A tryptophan on a helix, close to a strand bearing a glutamate, gave this site its character. The target was a hydrocarbon binding protein from Paucilactobacillus, possibly a single domain of it, and the binder was a helical minibinder of 66 residues. All structures and effects on binding described here came from computation, not from laboratory experiments.

Target sequence: MTQSLYDQMIHSNTGLGQMMLRDVLLPSILGTEADGILYWAGKDIARQFPVDSDDKLISLFHQLSLGTLSLIKKNSKQQVWELAGDEIIDRSKLSHATFNFEAGLIAQQIEFQTNMVTEASVEVEKKKIIQITVYHDSSNQVTDETPINFIQLSE

Starting binder: GKEERKALARRLLREAYGDPARLRAVLERMRRELGFDPKEIYILASSVYADSPEEMIEVRRWLRSQ

Co-folded model of the target and the binder:
């Protein structure tokens, strides 16, 4: 860890420990496949902690300190979500920060809620806002899977 | 070794961009000839197609038909 990197993280609102694990440790041990592994891992976490609504997905993101998530656009083929807030501003200053984990988590939660195969893409906006676009495959329903035991979120 | 097979798989996936029939052939080759399991195939594909959910939907279609 360079002195410059430490200085950036120690002054963040997100906290040094979380950023160290997420933005230094994980990329270091996962290597060149980190983006794909993190996207898969986001889907895996959604399978362990499924939520049954957009509002609960937004609350979950807040509780996990992943950022402030808001729904921008929703139609039969796609949904556009924005991820913003101090967590995103702080992490976006790091040259290697990625958001594939968040994209996978969102995609899988929406797949549970819609019963359609869902995949997502990530775009970083100029203003340190992350746009996550999810796409549905309405021709590929997932209704033959085991029923989902959605979790209850604490207030 | 495995890193060489992964590098080949990534190259084949890039060459299949925008071509569903070629993509399906690459996925079949990754499974049958290169010895990747479905999770490995998904991860490799998602690292190549990070900005392309259309290709990832095709990958999911193939995986679900296995």
């Amino acid at each position: 860890m360079t002195q410059s990197l430490y200085d950036q993280m120690i002054h963040s609102n997100t906290g040094l420990g979380q950023m160290m694990l997420r933005d230094v440790l994980l990329p270091s041990i996962l290597g060149t496949e980190a983006d794909g592994i993190l996207y898969w891992a986001g889907k895996d976490i959604a399978r362990q902690f499924p939520v049954d609504s957009d509002d609960k997905l937004i609350s979950l993101f807040h509780q996990l300190s992943l950022g402030t998530l808001s729904l921008i656009k929703k139609n039969s083929k796609q949904q556009v979500w924005e991820l913003a807030g101090d967590e995103i501003i702080d992490r976006s200053k790091l040259s290697h920060a990625t958001f594939n984990f968040e994209a996978g988590l969102i995609a899988q939660q929406i797949e549970f809620q819609t019963n359609m195969v869902t995949e997502a893409s990530v775009e970083v906006e100029k203003k340190k806002i992350i746009q996550i676009t999810v796409y549905h495959d309405s021709s590929n329903q997932v209704t033959d899977e085991t029923p989902i035991n959605f979790i209850q979120l604490s207030e | 070794g495995k890193e060489e097979r992964k590098a080949l798989a990534r190259r084949l996936l890039r060459e299949a961009y925008g071509d569903p029939a070629r993509l399906r052939a690459v996925l079949e080759r990754m499974r049958r000839e290169l010895g990747f399991d479905p999770k490995e195939i998904y991860i490799l594909a998602s690292s190549v197609y990070a900005d392309s959910p259309e290709e990832m939907i095709e990958v999911r279609r193939w995986l679900r038909s296995q």

In the starting model, the binder's first and third helices faced the target's helical region around Glu33 and Trp40, while its fourth lay along the strands carrying Glu119 and Tyr135. Each step was compared with the parent sequence, meaning the best design up to that point.

The first step put isoleucine in place of Lys39 on the binder's third helix and asparagine in place of Met56 on its fourth. This variant was predicted to bind less tightly than the parent sequence, which was kept. Like the residues they replaced, Ile39 lay against target Trp40 and Asn56 against target Glu119, but binder Tyr42 lost touch with target Tyr39. The shorter side chains may have supported the surrounding packing less well.

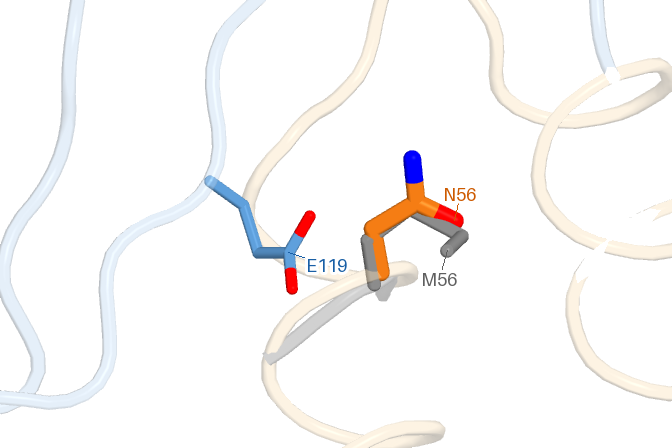
Asparagine in place of binder Met56 beside target Glu119, with the old side chain gray, the new one orange and the target blue. Dashes in these pictures mark polar contacts in a single prediction; the text counts only contacts that most of the models share.

Following aspartate in place of Lys39, valine in place of Ile43 and histidine in place of Arg60, the binder was expected to bind more weakly, and the replacements were dropped. On the third helix, Asp39 only grazed target Trp40, and Val43 no longer reached target Gly36. On the fourth, Arg60 had formed salt bridges with target Glu111 and Glu119, despite the like charge of target Lys43 nearby. Histidine, shorter and mostly neutral, kept a hydrogen bond to Glu119 but neither bridge. Binder Arg64 also lost its hydrogen bonds.

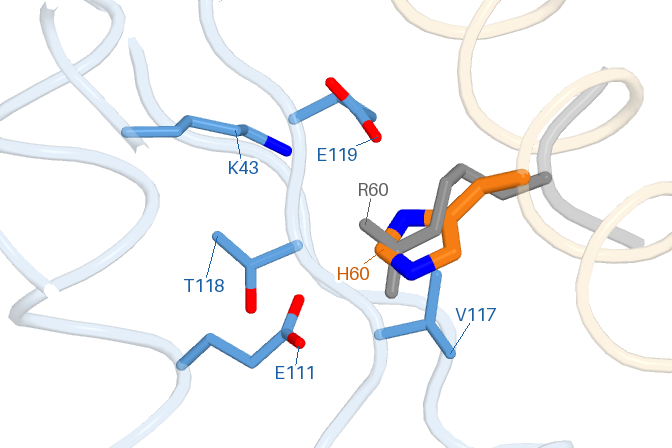
Histidine in place of binder Arg60, with target Lys43, Glu111 and Glu119.

The binder was next altered by isoleucine in place of Arg10 on the first helix, valine in place of Ile43 and tyrosine in place of Arg60. Its predicted grip was greatly loosened, so the parent sequence stayed. The model could not place this variant reliably. Both arginines had paired with target glutamates, Arg10 with Glu33, and neither replacement could offer a positive charge.

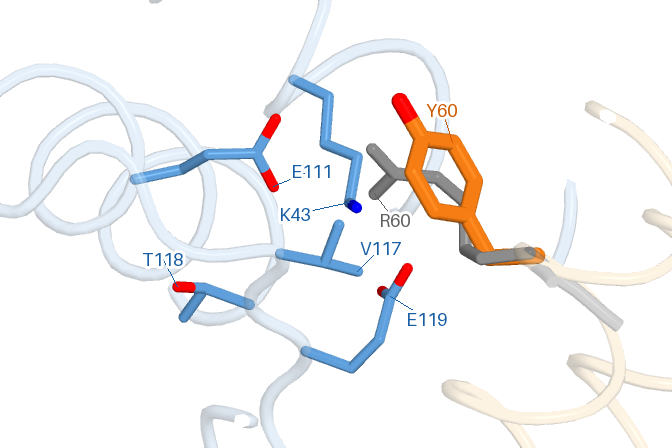
Tyrosine in place of binder Arg60, near target Glu111, Val117 and Glu119.

With phenylalanine in place of Lys6, arginine in place of Lys39 and serine in place of Pro53, the modelled binder held the target far less firmly and was set aside. No dependable complex emerged. Lys6, on the first helix, had formed a salt bridge with target Glu33, which phenylalanine cannot do. Pro53, on the fourth, had rested against target Glu119, Ala120, Ser121 and Tyr135. Either change might have mattered, as might the broader arginine beside target Trp40.

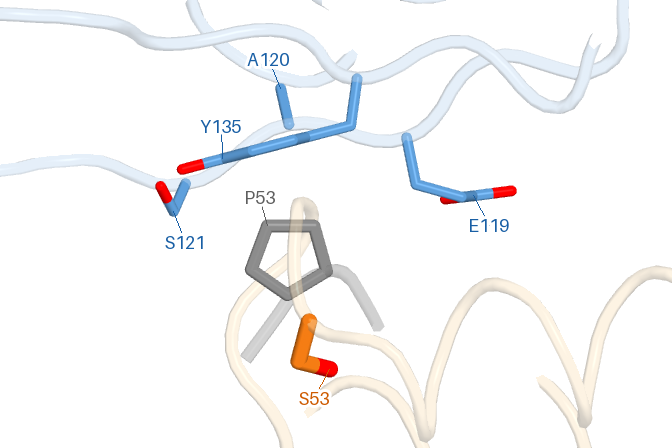
Serine in place of binder Pro53, overlaid on the parent's pose, with target Ala120, Ser121 and Tyr135.

With serine in place of Pro53 and histidine in place of Arg60, the binder was predicted to bind less avidly, and neither was retained. Ser53 hydrogen-bonded to target Ser121 and still touched Tyr135, but gave up proline's packing against Glu119 and Ala120. His60 again lacked the salt bridges, and binder Arg64 again lost its hydrogen bonds. The new polar contacts, and extra packing by binder Ile57, apparently did not compensate.

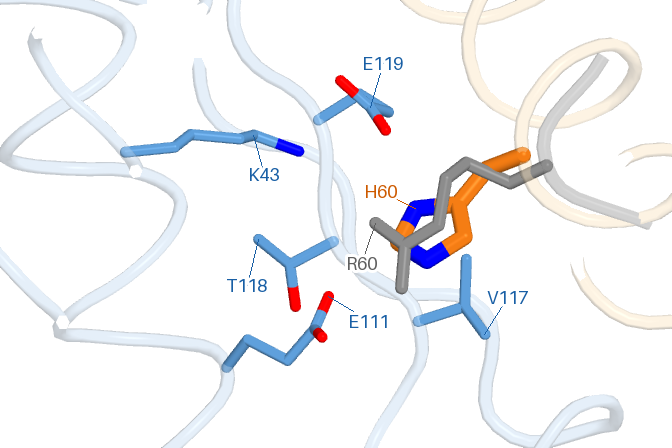
Histidine in place of binder Arg60, beside target Glu111, Thr118 and Glu119.

Another step combined asparagine in place of Arg10, glutamate in place of Tyr42 and tyrosine in place of Arg60. The variant was expected to bind much less tightly than the parent sequence and was discarded. Its position on the target was uncertain. Tyr42, on the third helix, had nestled against target Tyr39 and Trp40 while hydrogen-bonding to Lys43 and Glu119. Glutamate removed that ring and would have brought negative charge near Glu119, just as two arginines disappeared.

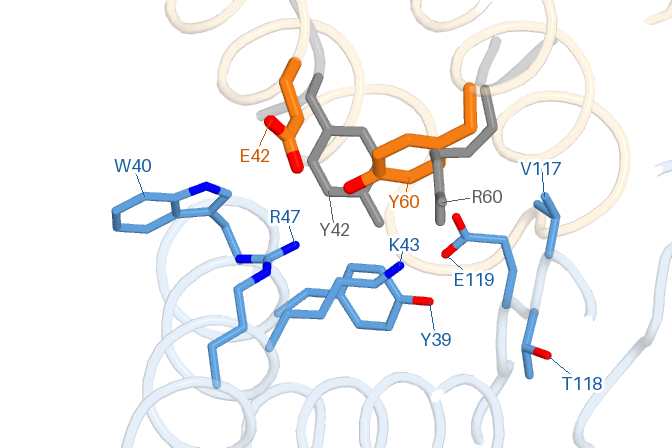
Tyrosine in place of binder Arg60 and glutamate in place of Tyr42, with target Tyr39, Trp40, Lys43 and Glu119.

Following glutamate in place of Arg10, tryptophan in place of Tyr42 and serine in place of Arg64, computed binding was far weaker, and the parent sequence stood. There was no trustworthy pose to inspect. Glu10 could have repelled target Glu33, and tryptophan lacked tyrosine's hydroxyl. Serine was probably too short to stand in for Arg64, which had reached from the fourth helix to target Asn140, Gln141, Asp144 and Glu145.

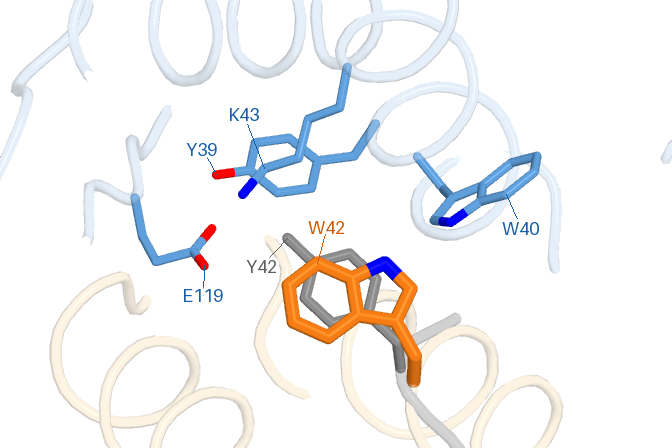
Tryptophan in place of binder Tyr42, among target Tyr39, Trp40, Lys43 and Glu119.

The binder was then altered by histidine in place of Lys6 and leucine in place of Ile43. Its modelled grip loosened, so both were left behind. His6 offered target Glu33 a hydrogen bond where lysine had supplied a salt bridge and packing. Leu43 still met target Ile37 and Trp40 but missed Gly36, suggesting that shape mattered here as well as hydrophobicity.

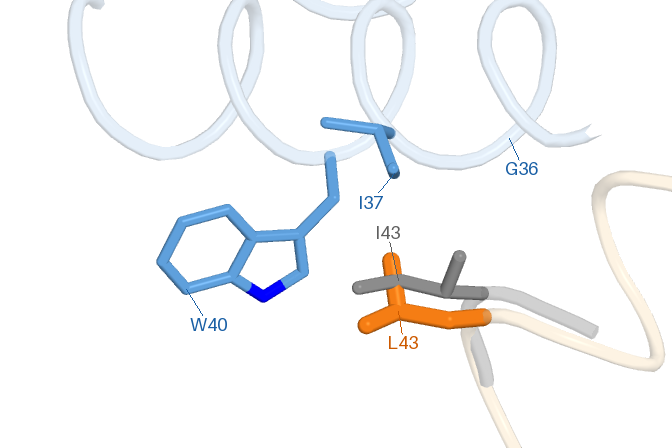
Leucine in place of binder Ile43, with target Gly36, Ile37 and Trp40.

With tyrosine in place of Arg10, tryptophan in place of Pro53 and phenylalanine in place of Arg60, the binder was predicted to hold the target much less firmly and was not pursued. The model found no convincing arrangement. Aromatic rings could not restore the arginines' salt bridges, and tryptophan may have crowded the strand surface where the compact proline had sat.

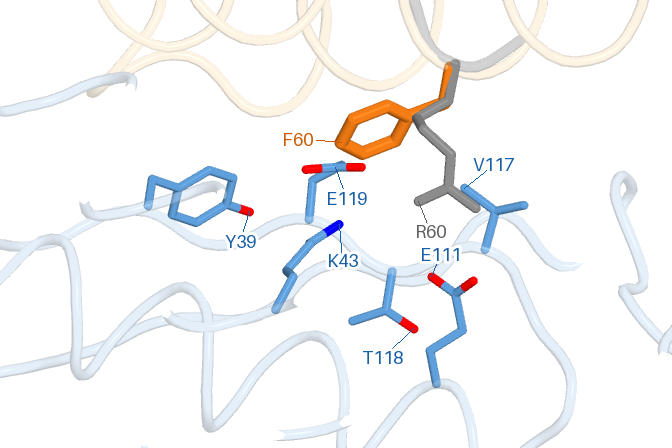
Phenylalanine in place of binder Arg60, overlaid on the parent's pose, with target Lys43, Glu111 and Glu119.

With asparagine in place of Ser47 on the third helix and proline in place of Ala50 in the following loop, the binder was expected to bind far more avidly. This became the parent sequence. Serine had only brushed target Gly36, whereas the longer asparagine hydrogen-bonded to the backbone of Glu33 and Gly36 and packed against Glu33. Pro50 touched the target lightly, as alanine had, but may have stiffened the loop. The two were not tested separately. The gain came even though binder Arg10 lost its salt bridge and binder Glu3 approached the like-charged target Glu33.

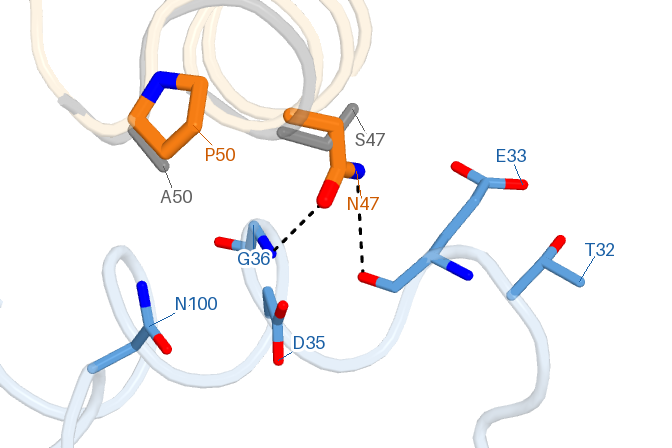
Asparagine in place of binder Ser47 and proline in place of Ala50, with target Glu33, Gly36 and Asn100.

The next step brought methionine in place of Lys39, asparagine in place of Ser46 and tyrosine in place of Met56. This variant was predicted to bind far less tightly than the new parent sequence, which remained. It could not be positioned with confidence. Ser46, on the third helix, had been skimming target Gly36 and Tyr39, and Met56 had lain against target Glu119. Larger residues may have fitted poorly in either space.

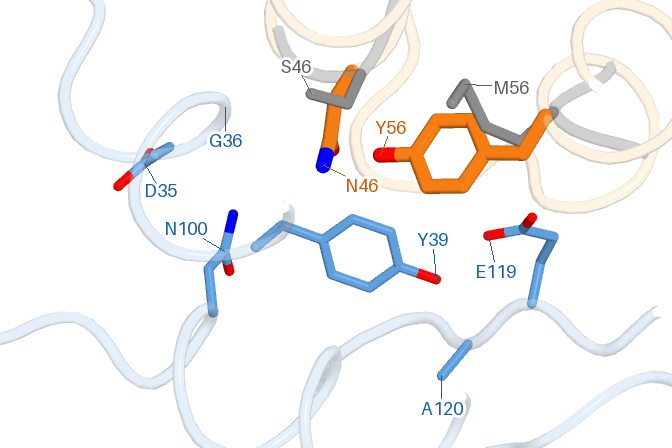
Tyrosine in place of binder Met56 and asparagine in place of Ser46, with target Gly36, Tyr39 and Glu119.

Following aspartate in place of Ser46, lysine in place of Arg60 and asparagine in place of Arg64, the binder was expected to bind much more weakly and was dropped. Again the pose was unresolved. Lysine preserved the charge at position 60, though not arginine's broad hydrogen-bonding head. Asn64 lacked the charge that had paired with target Asp144, and Asp46 added an acid near an already acidic surface.

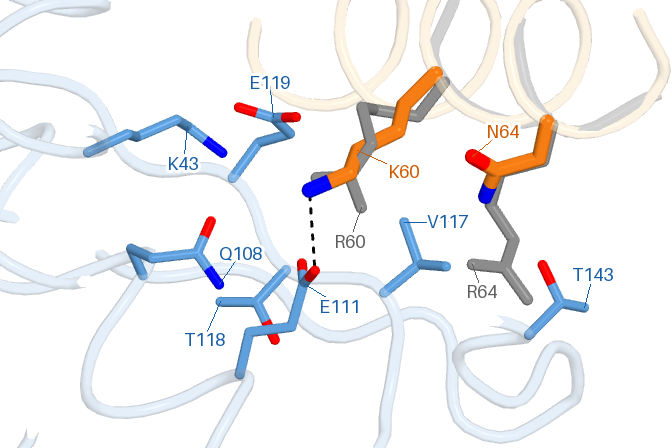
Lysine in place of binder Arg60 and asparagine in place of Arg64, with target Glu111, Val117 and Glu119.

The binder was altered by serine in place of Gly1, alanine in place of Ser46 and glutamine in place of Glu55. Its predicted grip tightened, and all three passed into the parent sequence. Neither the N-terminal position nor position 55 on the fourth helix had lasting target contacts, before or after. Ala46 grazed target Gly36 and Tyr39 as serine had, while binder Pro53 regained packing against target Ala120. These contacts explained little, though alanine's preference for helices or the removal of a negative charge may have helped.

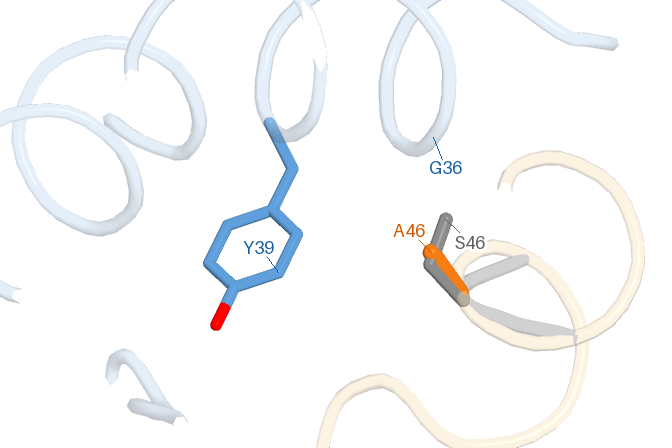
Alanine in place of binder Ser46, beside target Gly36 and Tyr39.

With histidine in place of Tyr42, glycine in place of Asp51 and phenylalanine in place of Arg60, the modelled binder held the target far less firmly and was passed over. No reliable placement was found. Two residues that had bonded to target Glu119 were replaced at once. Asp51 had only lightly touched target Ser121 and Val122, but glycine may have made its loop more flexible.

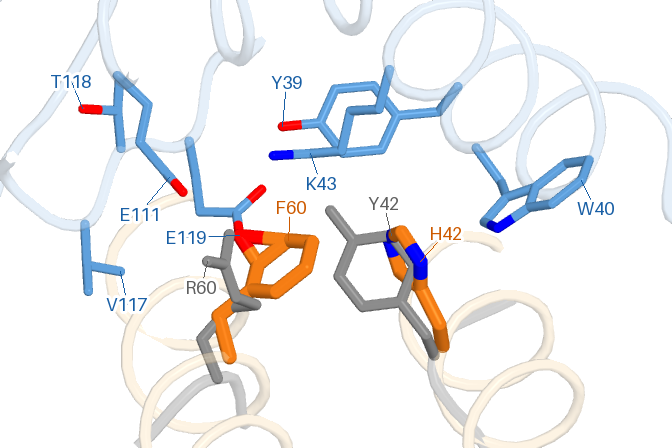
Phenylalanine in place of binder Arg60 and histidine in place of Tyr42, with target Trp40, Lys43 and Glu119.

With valine in place of Ile43 and histidine in place of both Ile57 and Arg60, the binder was predicted to bind much less avidly, leaving the parent sequence unchanged. Val43 lost contact with target Trp40. On the fourth helix, His57 hydrogen-bonded to the backbone of target Val117 but abandoned isoleucine's packing against Glu119 and Tyr135. His60 formed no salt bridges, and binder Arg61 and Arg64 lost hydrogen bonds to the target's loop. The damage seemed spread across both helices.

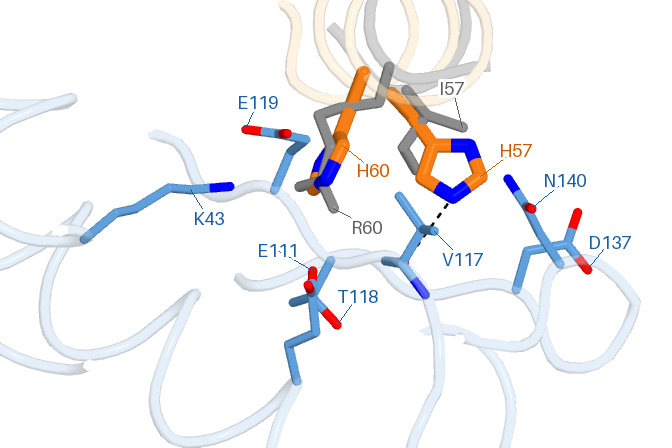
Histidine in place of binder Arg60 and Ile57, with target Val117, Glu119, Asp137 and Asn140.

A further step put aspartate in place of Glu28 and alanine in place of Arg31. The variant was expected to bind about as tightly as the parent sequence, which was retained. Both positions lay on the second helix and made no steady target contact in either form, which probably explained the indifference.

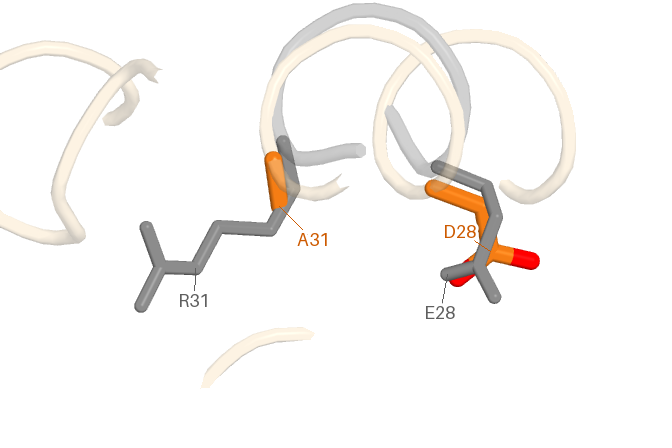
Aspartate in place of binder Glu28 and alanine in place of Arg31, with no target residue close enough to draw.

The best design overall carried Ser1, Ala46, Asn47, Pro50 and Gln55. It had a confidently modelled interface and was predicted to bind far more strongly than the starting binder.

Final binder: SKEERKALARRLLREAYGDPARLRAVLERMRRELGFDPKEIYILAANVYPDSPEQMIEVRRWLRSQ

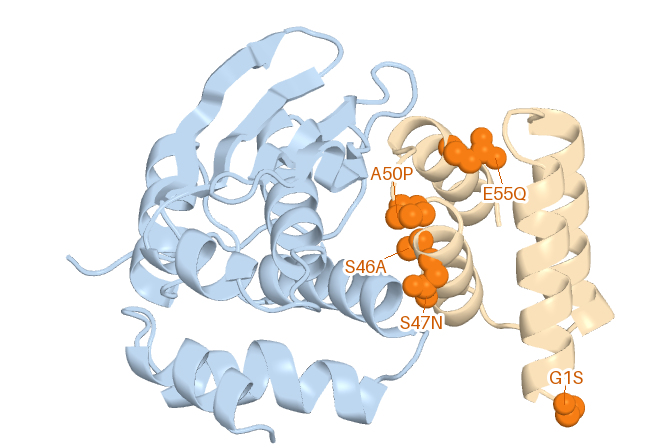
The final complex, with the target pale blue, the binder pale orange and the side chains that differ from the start as orange spheres.

Because replacements always came in groups, the preferences at individual positions remained inferences. Against the target's helical region, the predictions favored binder Tyr42 for its ring and hydroxyl, Ile43 for its fit to target Gly36, Ile37 and Trp40, and long lysines at positions 6 and 39. They also favored a small residue at 46 and an asparagine at 47 that reached the target's backbone, paired with proline at 50.

Along the strands and adjoining loop, the predictions favored nonpolar packing from binder Pro53, Met56 and Ile57, together with arginines at 60, 61 and 64 facing the target's acidic residues. Every variant lacking Arg60 fared worse. The changes to avoid were those that stripped these positive charges, traded close packing for a stray hydrogen bond, or put bulky rings where compact or flexible side chains had fitted.